Side-chain swaps in a minibinder against a ribonuclease P protein

The target is the ribonuclease P protein component from Fokinia.

Target sequence: MPASSSLQRSSHFALIKESEYSIKSILHDAKRFIVSSFVMFMDVKNTATRCGYYFGTVTSKRVGNAVLRNHVKRLVREVARKHAKLHKLADKTIYIVLILRKEAAVSDIDTLYRDYLRAFSALMRKYTKQVDVQ

Starting binder sequence: NEEEIEKKEFELEYKFLEGVANLFQEGNEDAFVMVDIEPGKDPSGKRIRKPSLEIEGNISKEVKEKIEKAFEEFKEEIKKLRQ

Folding the sequences together gives this model.
Amino acid sequence: MPASSSLQRSSHFALIKESEYSIKSILHDAKRFIVSSFVMFMDVKNTATRCGYYFGTVTSKRVGNAVLRNHVKRLVREVARKHAKLHKLADKTIYIVLILRKEAAVSDIDTLYRDYLRAFSALMRKYTKQVDVQ
Amino acid sequence: NEEEIEKKEFELEYKFLEGVANLFQEGNEDAFVMVDIEPGKDPSGKRIRKPSLEIEGNISKEVKEKIEKAFEEFKEEIKKLRQ
Repeated sequence: MPASSSLQRSSHFALIKESEYSIKSILHDAKRFIVSSFVMFMDVKNTATRCGYYFGTVTSKRVGNAVLRNHVKRLVREVARKHAKLHKLADKTIYIVLILRKEAAVSDIDTLYRDYLRAFSALMRKYTKQVDVQ
Repeated sequence: NEEEIEKKEFELEYKFLEGVANLFQEGNEDAFVMVDIEPGKDPSGKRIRKPSLEIEGNISKEVKEKIEKAFEEFKEEIKKLRQ
């Protein structure tokens, strides 16, 4: 019983700052998955050093007024953080950007979490297939 | 300017994605749509972005055709930005 499990890297969760250029790079290269409340952009990188999640959002005035936009951003950040806590990564960094739709502003957290899981699972399946083909 | 072109490409893609999401709200569809944007080159060697569409799940022929038509229009608009 070697202690190889003792070398497991910790999985992190961080928010992408709105002004950082990395959001634009993620939107450029990422795969997209469409659900009713948002569009998920996901990019997956294998890593030897730091593993975990980087999460960001994009909103517009079509989602609602500033109070409503900030509310839905808080809700989806809570969803993403909960997901990251339950689904720790060992050897990947995953970048996720949600483009929020007006439907997100009227959704409860359980609906947003279900949509997040569906989109995450669908996109991860495509990255698994892409790796196998290379 | 490549950054300005990429911003306009994203705006066009967002319009397409919103159109697809609206179709799913109106219908009784059990499907999902994925869009990949891959780098590529045209025959003259110019850098382009190659969008591809994947539709999976239970979807009516009518809705699928609407999505495919919208995707072809999106592709044509992307080409115009790069000419």

All structures and effects on binding described here are computed estimates, plausible but not measured.

1. The first design makes the swap F24L in the binder's first helix. Phe24 has no assignable partners, because the starting binder cannot be placed reliably on the target. With this swap, binding is predicted to be better. Leu24 only grazes target Ile34, so the benefit may come from removing a bulky ring that hinders docking. This becomes the working design.

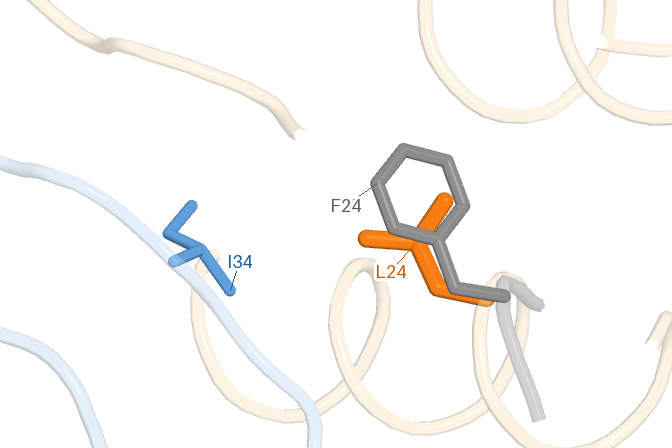
F24L beside target Ile34, with the old side chain in gray, the new one in orange and the target in blue. Dashes in these pictures mark polar contacts in a single prediction; the description keeps to bonds found in a majority of the models.

2. E13R reverses the charge of binder Glu13, a first-helix residue that forms a salt bridge with target Arg32. It would seem that the swap leaves predicted affinity far lower. The binder no longer settles into a dependable position, probably because an attraction has become a repulsion between two arginines. Glu13 stays.

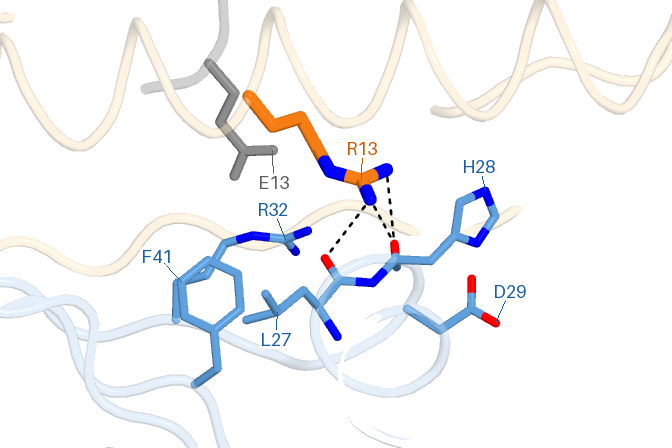
E13R with target Leu27, His28, Asp29, Arg32 and Phe41.

3. D30Y replaces Asp30, a binder loop residue in marginal contact with target Arg118. The computed effect is strongly unfavorable for binding, and the swap is dropped. No trustworthy arrangement of the complex emerges. So slight a contact does not explain the loss, although the loop may need a small polar residue to hold its shape.

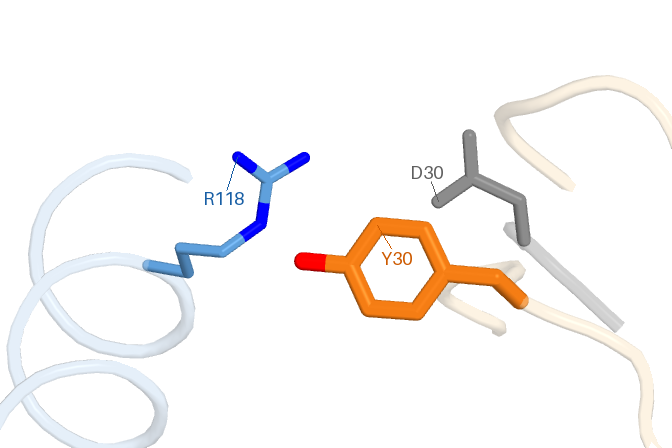
D30Y with target Arg118.

4. M34H alters the binder's first strand, where Met34 lies against target Phe33, Ala122, Leu123 and Lys126. Introducing it brings a decline in modelled binding. His34 keeps these partners except Leu123, and binder Asp36 loses its packing against target Lys31. A rigid, polar ring may fit this largely nonpolar patch poorly. The working design is unchanged.

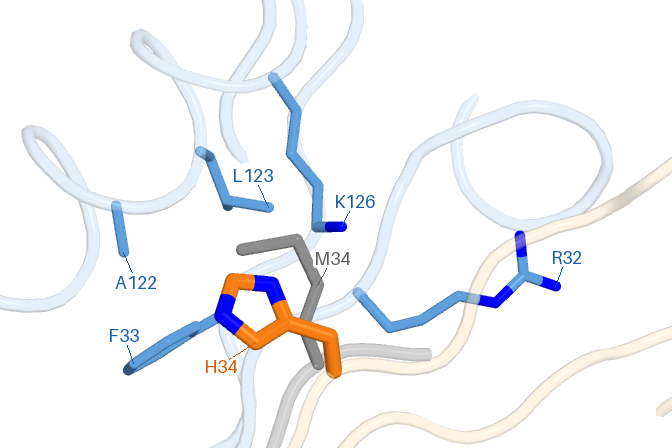
M34H among target Arg32, Phe33, Ala122, Leu123 and Lys126.

5. L17I moves the side-chain branch of binder Leu17, which reaches from the first helix to target Ile34, Val39 and Phe41. Compared with the working design, this binder shows essentially no change in predicted affinity. Ile17 retains target Ile34 and Val39 but misses Phe41, suggesting that the remaining hydrophobic contact suffices. Leu17 is kept.

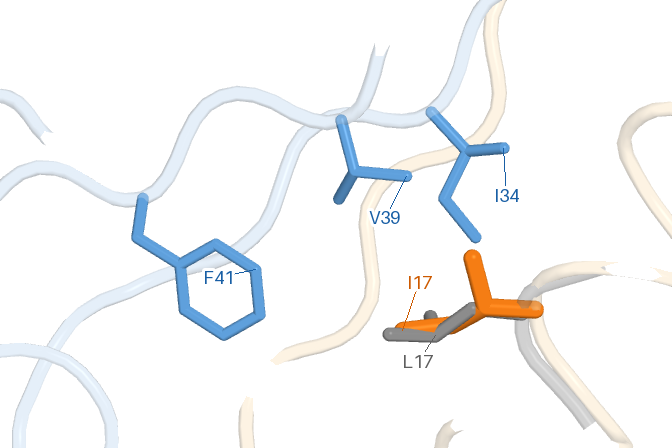
L17I with target Ile34, Val39 and Phe41.

6. F32Y adds a hydroxyl to binder Phe32, a first-strand residue resting on target Phe33 and Arg118. The swap is predicted to be strongly affinity-enhancing. Tyr32 meets target Phe33 and Ala122, while binder Leu24 now sits firmly against target Ile34. The gain may reflect better seating of strand and helix together, since no hydrogen bond from the hydroxyl to the target appears. F32Y joins F24L in the working design.

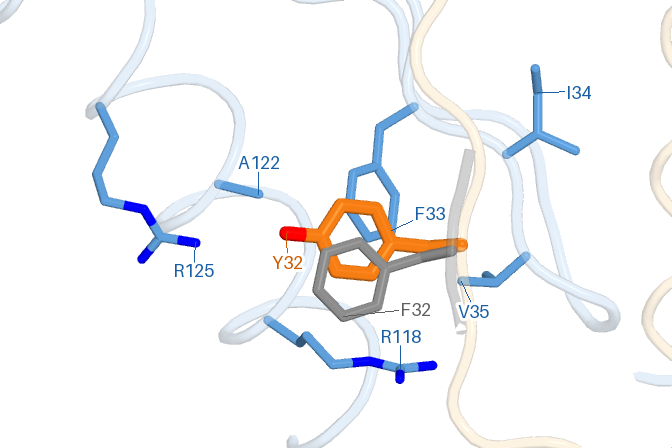
F32Y with nearby target residues, including Phe33, Arg118 and Ala122.

7. M34I returns to binder Met34 and its contacts with target Phe33, Ala122, Leu123 and Lys126. If this swap is made, binding is expected to be better. Of those partners, the isoleucine touches only Ala122 and Leu123, so broader contact is not the explanation. Side chains branched at the β-carbon favor strands, and this one may steady the binder strand that pairs with the target. M34I is carried forward.

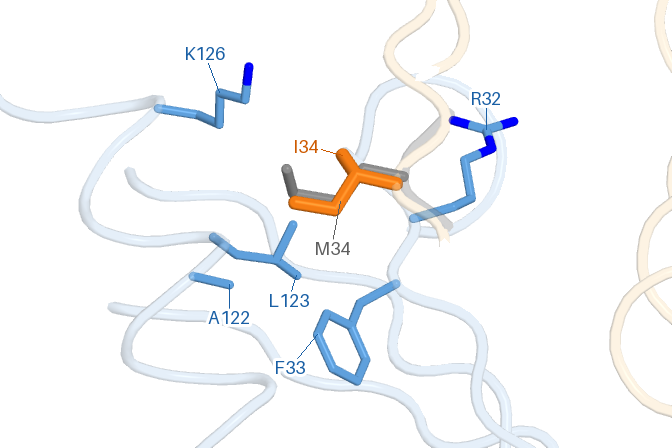
M34I among target Arg32, Phe33, Ala122, Leu123 and Lys126.

8. E13K puts lysine in place of binder Glu13, the salt-bridge partner of target Arg32. The swap appears to leave computed affinity much lower, and the binder's placement becomes uncertain. Lysine and arginine differ in shape but fare alike, which points to the charge reversal as the cause. Glu13 is retained.

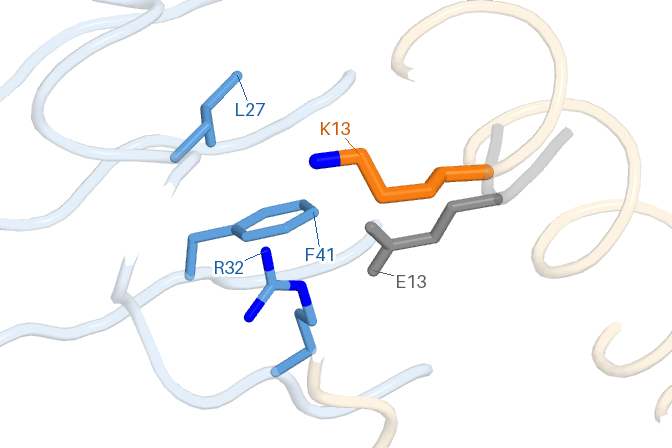
E13K with target Leu27, Arg32 and Phe41.

9. Y32F removes the hydroxyl from binder Tyr32, which in the working design contacts target Phe33, Arg118 and Ala122. The predicted effect is about neutral for binding. Phe32 keeps the same partners, though binder Gln25 slips away from target Glu103. With isoleucine at binder position 34, the ring alone seems sufficient; the contacts do not explain why the hydroxyl matters so much alongside methionine. Tyr32 remains.

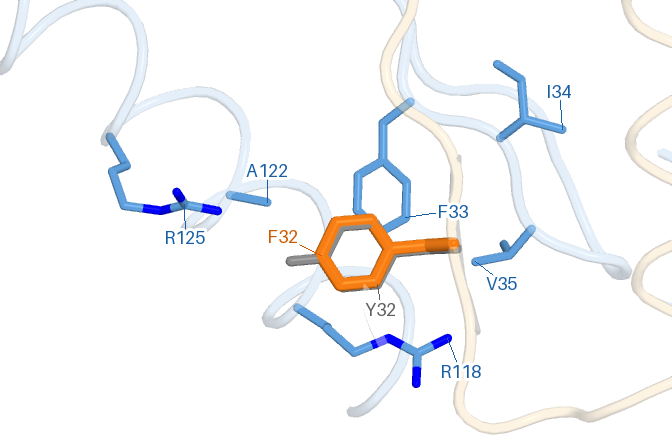
Y32F with nearby target residues, including Phe33, Arg118 and Ala122.

10. L81A shortens Leu81, which lies in the binder's second helix and has no lasting contact with the target. Introducing it yields no real shift in modelled binding. Ala81 is equally uninvolved, as expected away from the interface, and the contact between binder Gln25 and target Glu103 again lapses without evident cost. The swap is not adopted.

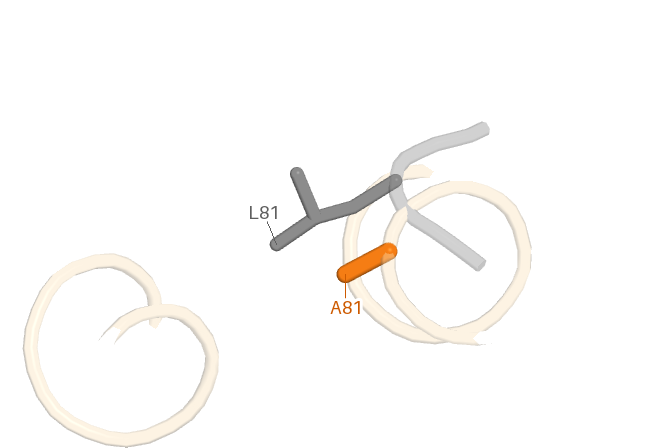
L81A, with no target residue near enough to be drawn.

11. Q25K changes Gln25 of the binder's first helix, which touches target Ser36 and Glu103 and hydrogen-bonds to target Arg101. Relative to the working design, predicted affinity hardly changes. Lys25 forms a salt bridge with Glu103 but gives up Ser36 and Arg101, and binder Ile34 parts from target Ala122. The new ion pair plausibly just offsets these losses. Gln25 is kept.

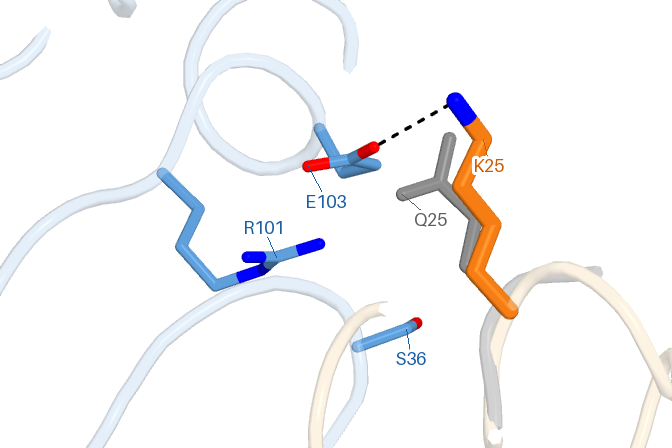
Q25K with target Ser36, Arg101 and Glu103.

12. A21E places a longer, acidic side chain at binder Ala21, where the first helix lies against target Arg101. The swap is computed to be strongly affinity-reducing. Glu21 does form a salt bridge with Arg101 and touches target Ile34 and Val35, but the binder shifts. Its Phe10 gains contact with target Ile99, and its Glu13 and Val35 press against target Arg32. Meanwhile binder Leu17 leaves target Phe41, binder Val20 leaves target Ile34, and binder Asn22 loses its hydrogen bond to Arg101. The site probably lacks room for glutamate and forces its charge against nonpolar residues. Ala21 stays.

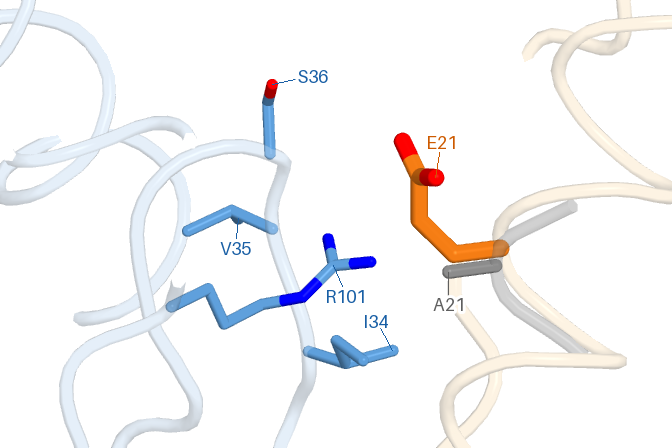
A21E with target Ile34, Val35, Ser36 and Arg101, the old binder superimposed on the new pose.

13. R47P replaces Arg47, a residue of the binder's second strand with no persistent target partner. If it is made, predicted binding is comparable. Pro47 likewise makes no stable contact. Proline often disrupts strands, but this position apparently tolerates it. The working design keeps Arg47.

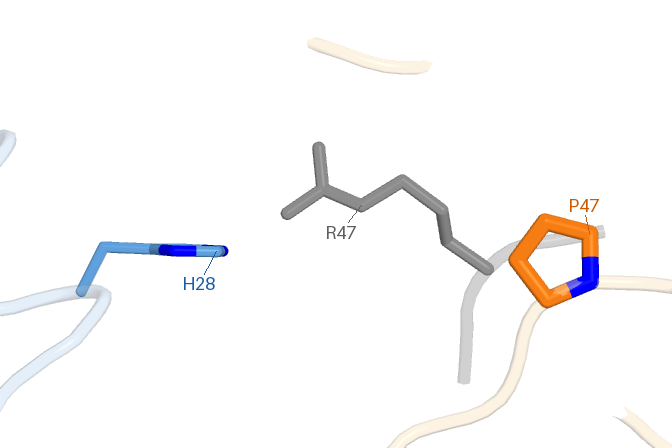
R47P with target His28.

14. V35L enlarges Val35 in the binder's first strand, which touches target Ile34 and shares a backbone hydrogen bond with target Arg32. The swap seems to leave modelled affinity about where it was. Leu35 preserves that bond, and its packing moves from Ile34 to Arg32. Main-chain pairing probably matters more here than the exact aliphatic shape. Val35 is retained.

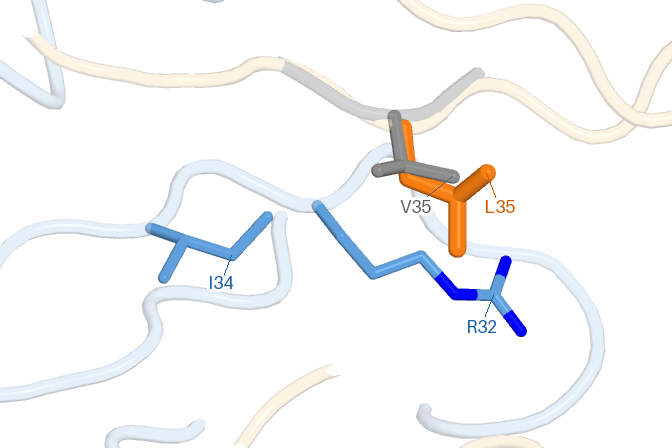
V35L with target Arg32 and Ile34.

15. I34T puts a smaller, polar residue in place of binder Ile34, which rests against target Ala122 and Leu123. The expected effect on binding is roughly neutral. Thr34 contacts target Phe33, Leu123 and Lys126, and hydrogen-bonds to that lysine. Threonine shares the β-branching of isoleucine, which methionine and histidine lack, so strand preference could account for the trend at this position. The isoleucine stays.

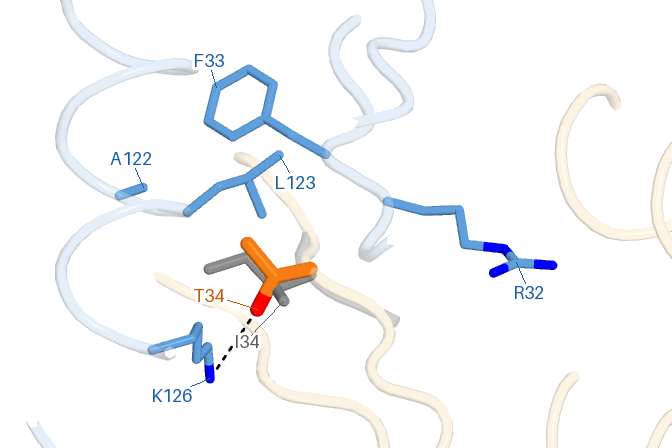
I34T among target Arg32, Phe33, Ala122, Leu123 and Lys126.

16. Q25D substitutes an acid for binder Gln25, the neighbor of target Ser36 and Glu103 and hydrogen-bond partner of target Arg101. Introducing it produces a steep decline in predicted binding. Asp25 still touches Ser36 and Glu103, but the hydrogen bond is gone and binder Ile34 loses target Ala122. Lysine incurs both losses without penalty, so repulsion from Glu103 is the likelier cause. The swap is discarded.

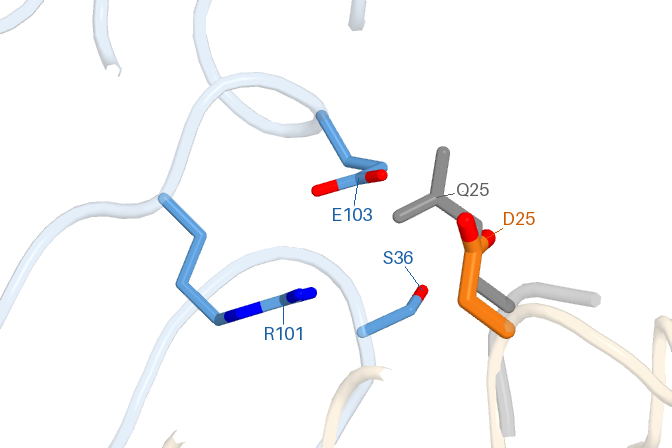
Q25D with target Ser36, Arg101 and Glu103.

The best design overall carries F24L/F32Y/M34I. It is predicted to bind far better than the starting binder, and its interface is modelled with confidence.

Final binder sequence: NEEEIEKKEFELEYKFLEGVANLLQEGNEDAYVIVDIEPGKDPSGKRIRKPSLEIEGNISKEVKEKIEKAFEEFKEEIKKLRQ

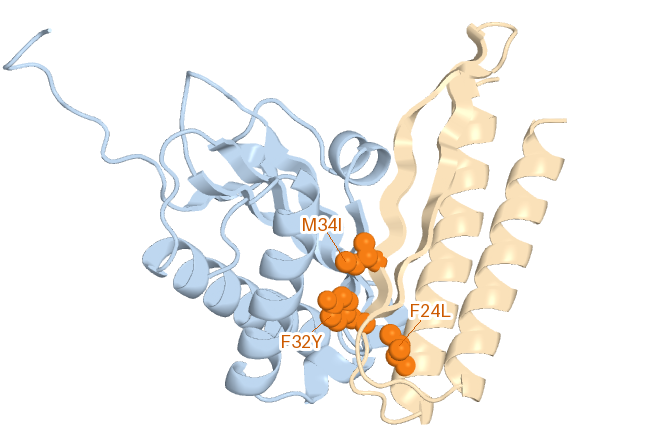
The whole final complex, with the target in pale blue, the binder in pale orange and the side chains that differ from the start as orange spheres.

The predictions favor a binder that grips the target's strand around Arg32 to Val35 with both a strand and a helix. On the binder strand, Val33 and Val35 pair through the backbone with target Ile34 and Arg32. Position 32 suits an aromatic ring, with tyrosine the safer choice, and position 34 a β-branched residue near target Leu123. Binder Asp36 and Glu54 add salt bridges to target Lys31 and Lys126, though neither is tested by a swap.

On the binder helix, the predictions favor glutamate at position 13 opposite target Arg32, an aliphatic residue at 17 and leucine at 24 against target Ile34, a small residue at 21, and glutamine or lysine at 25. They disfavor a positive charge at 13, an acid at 21 or 25, phenylalanine at 24 and, beyond the helix, tyrosine at 30 or histidine at 34.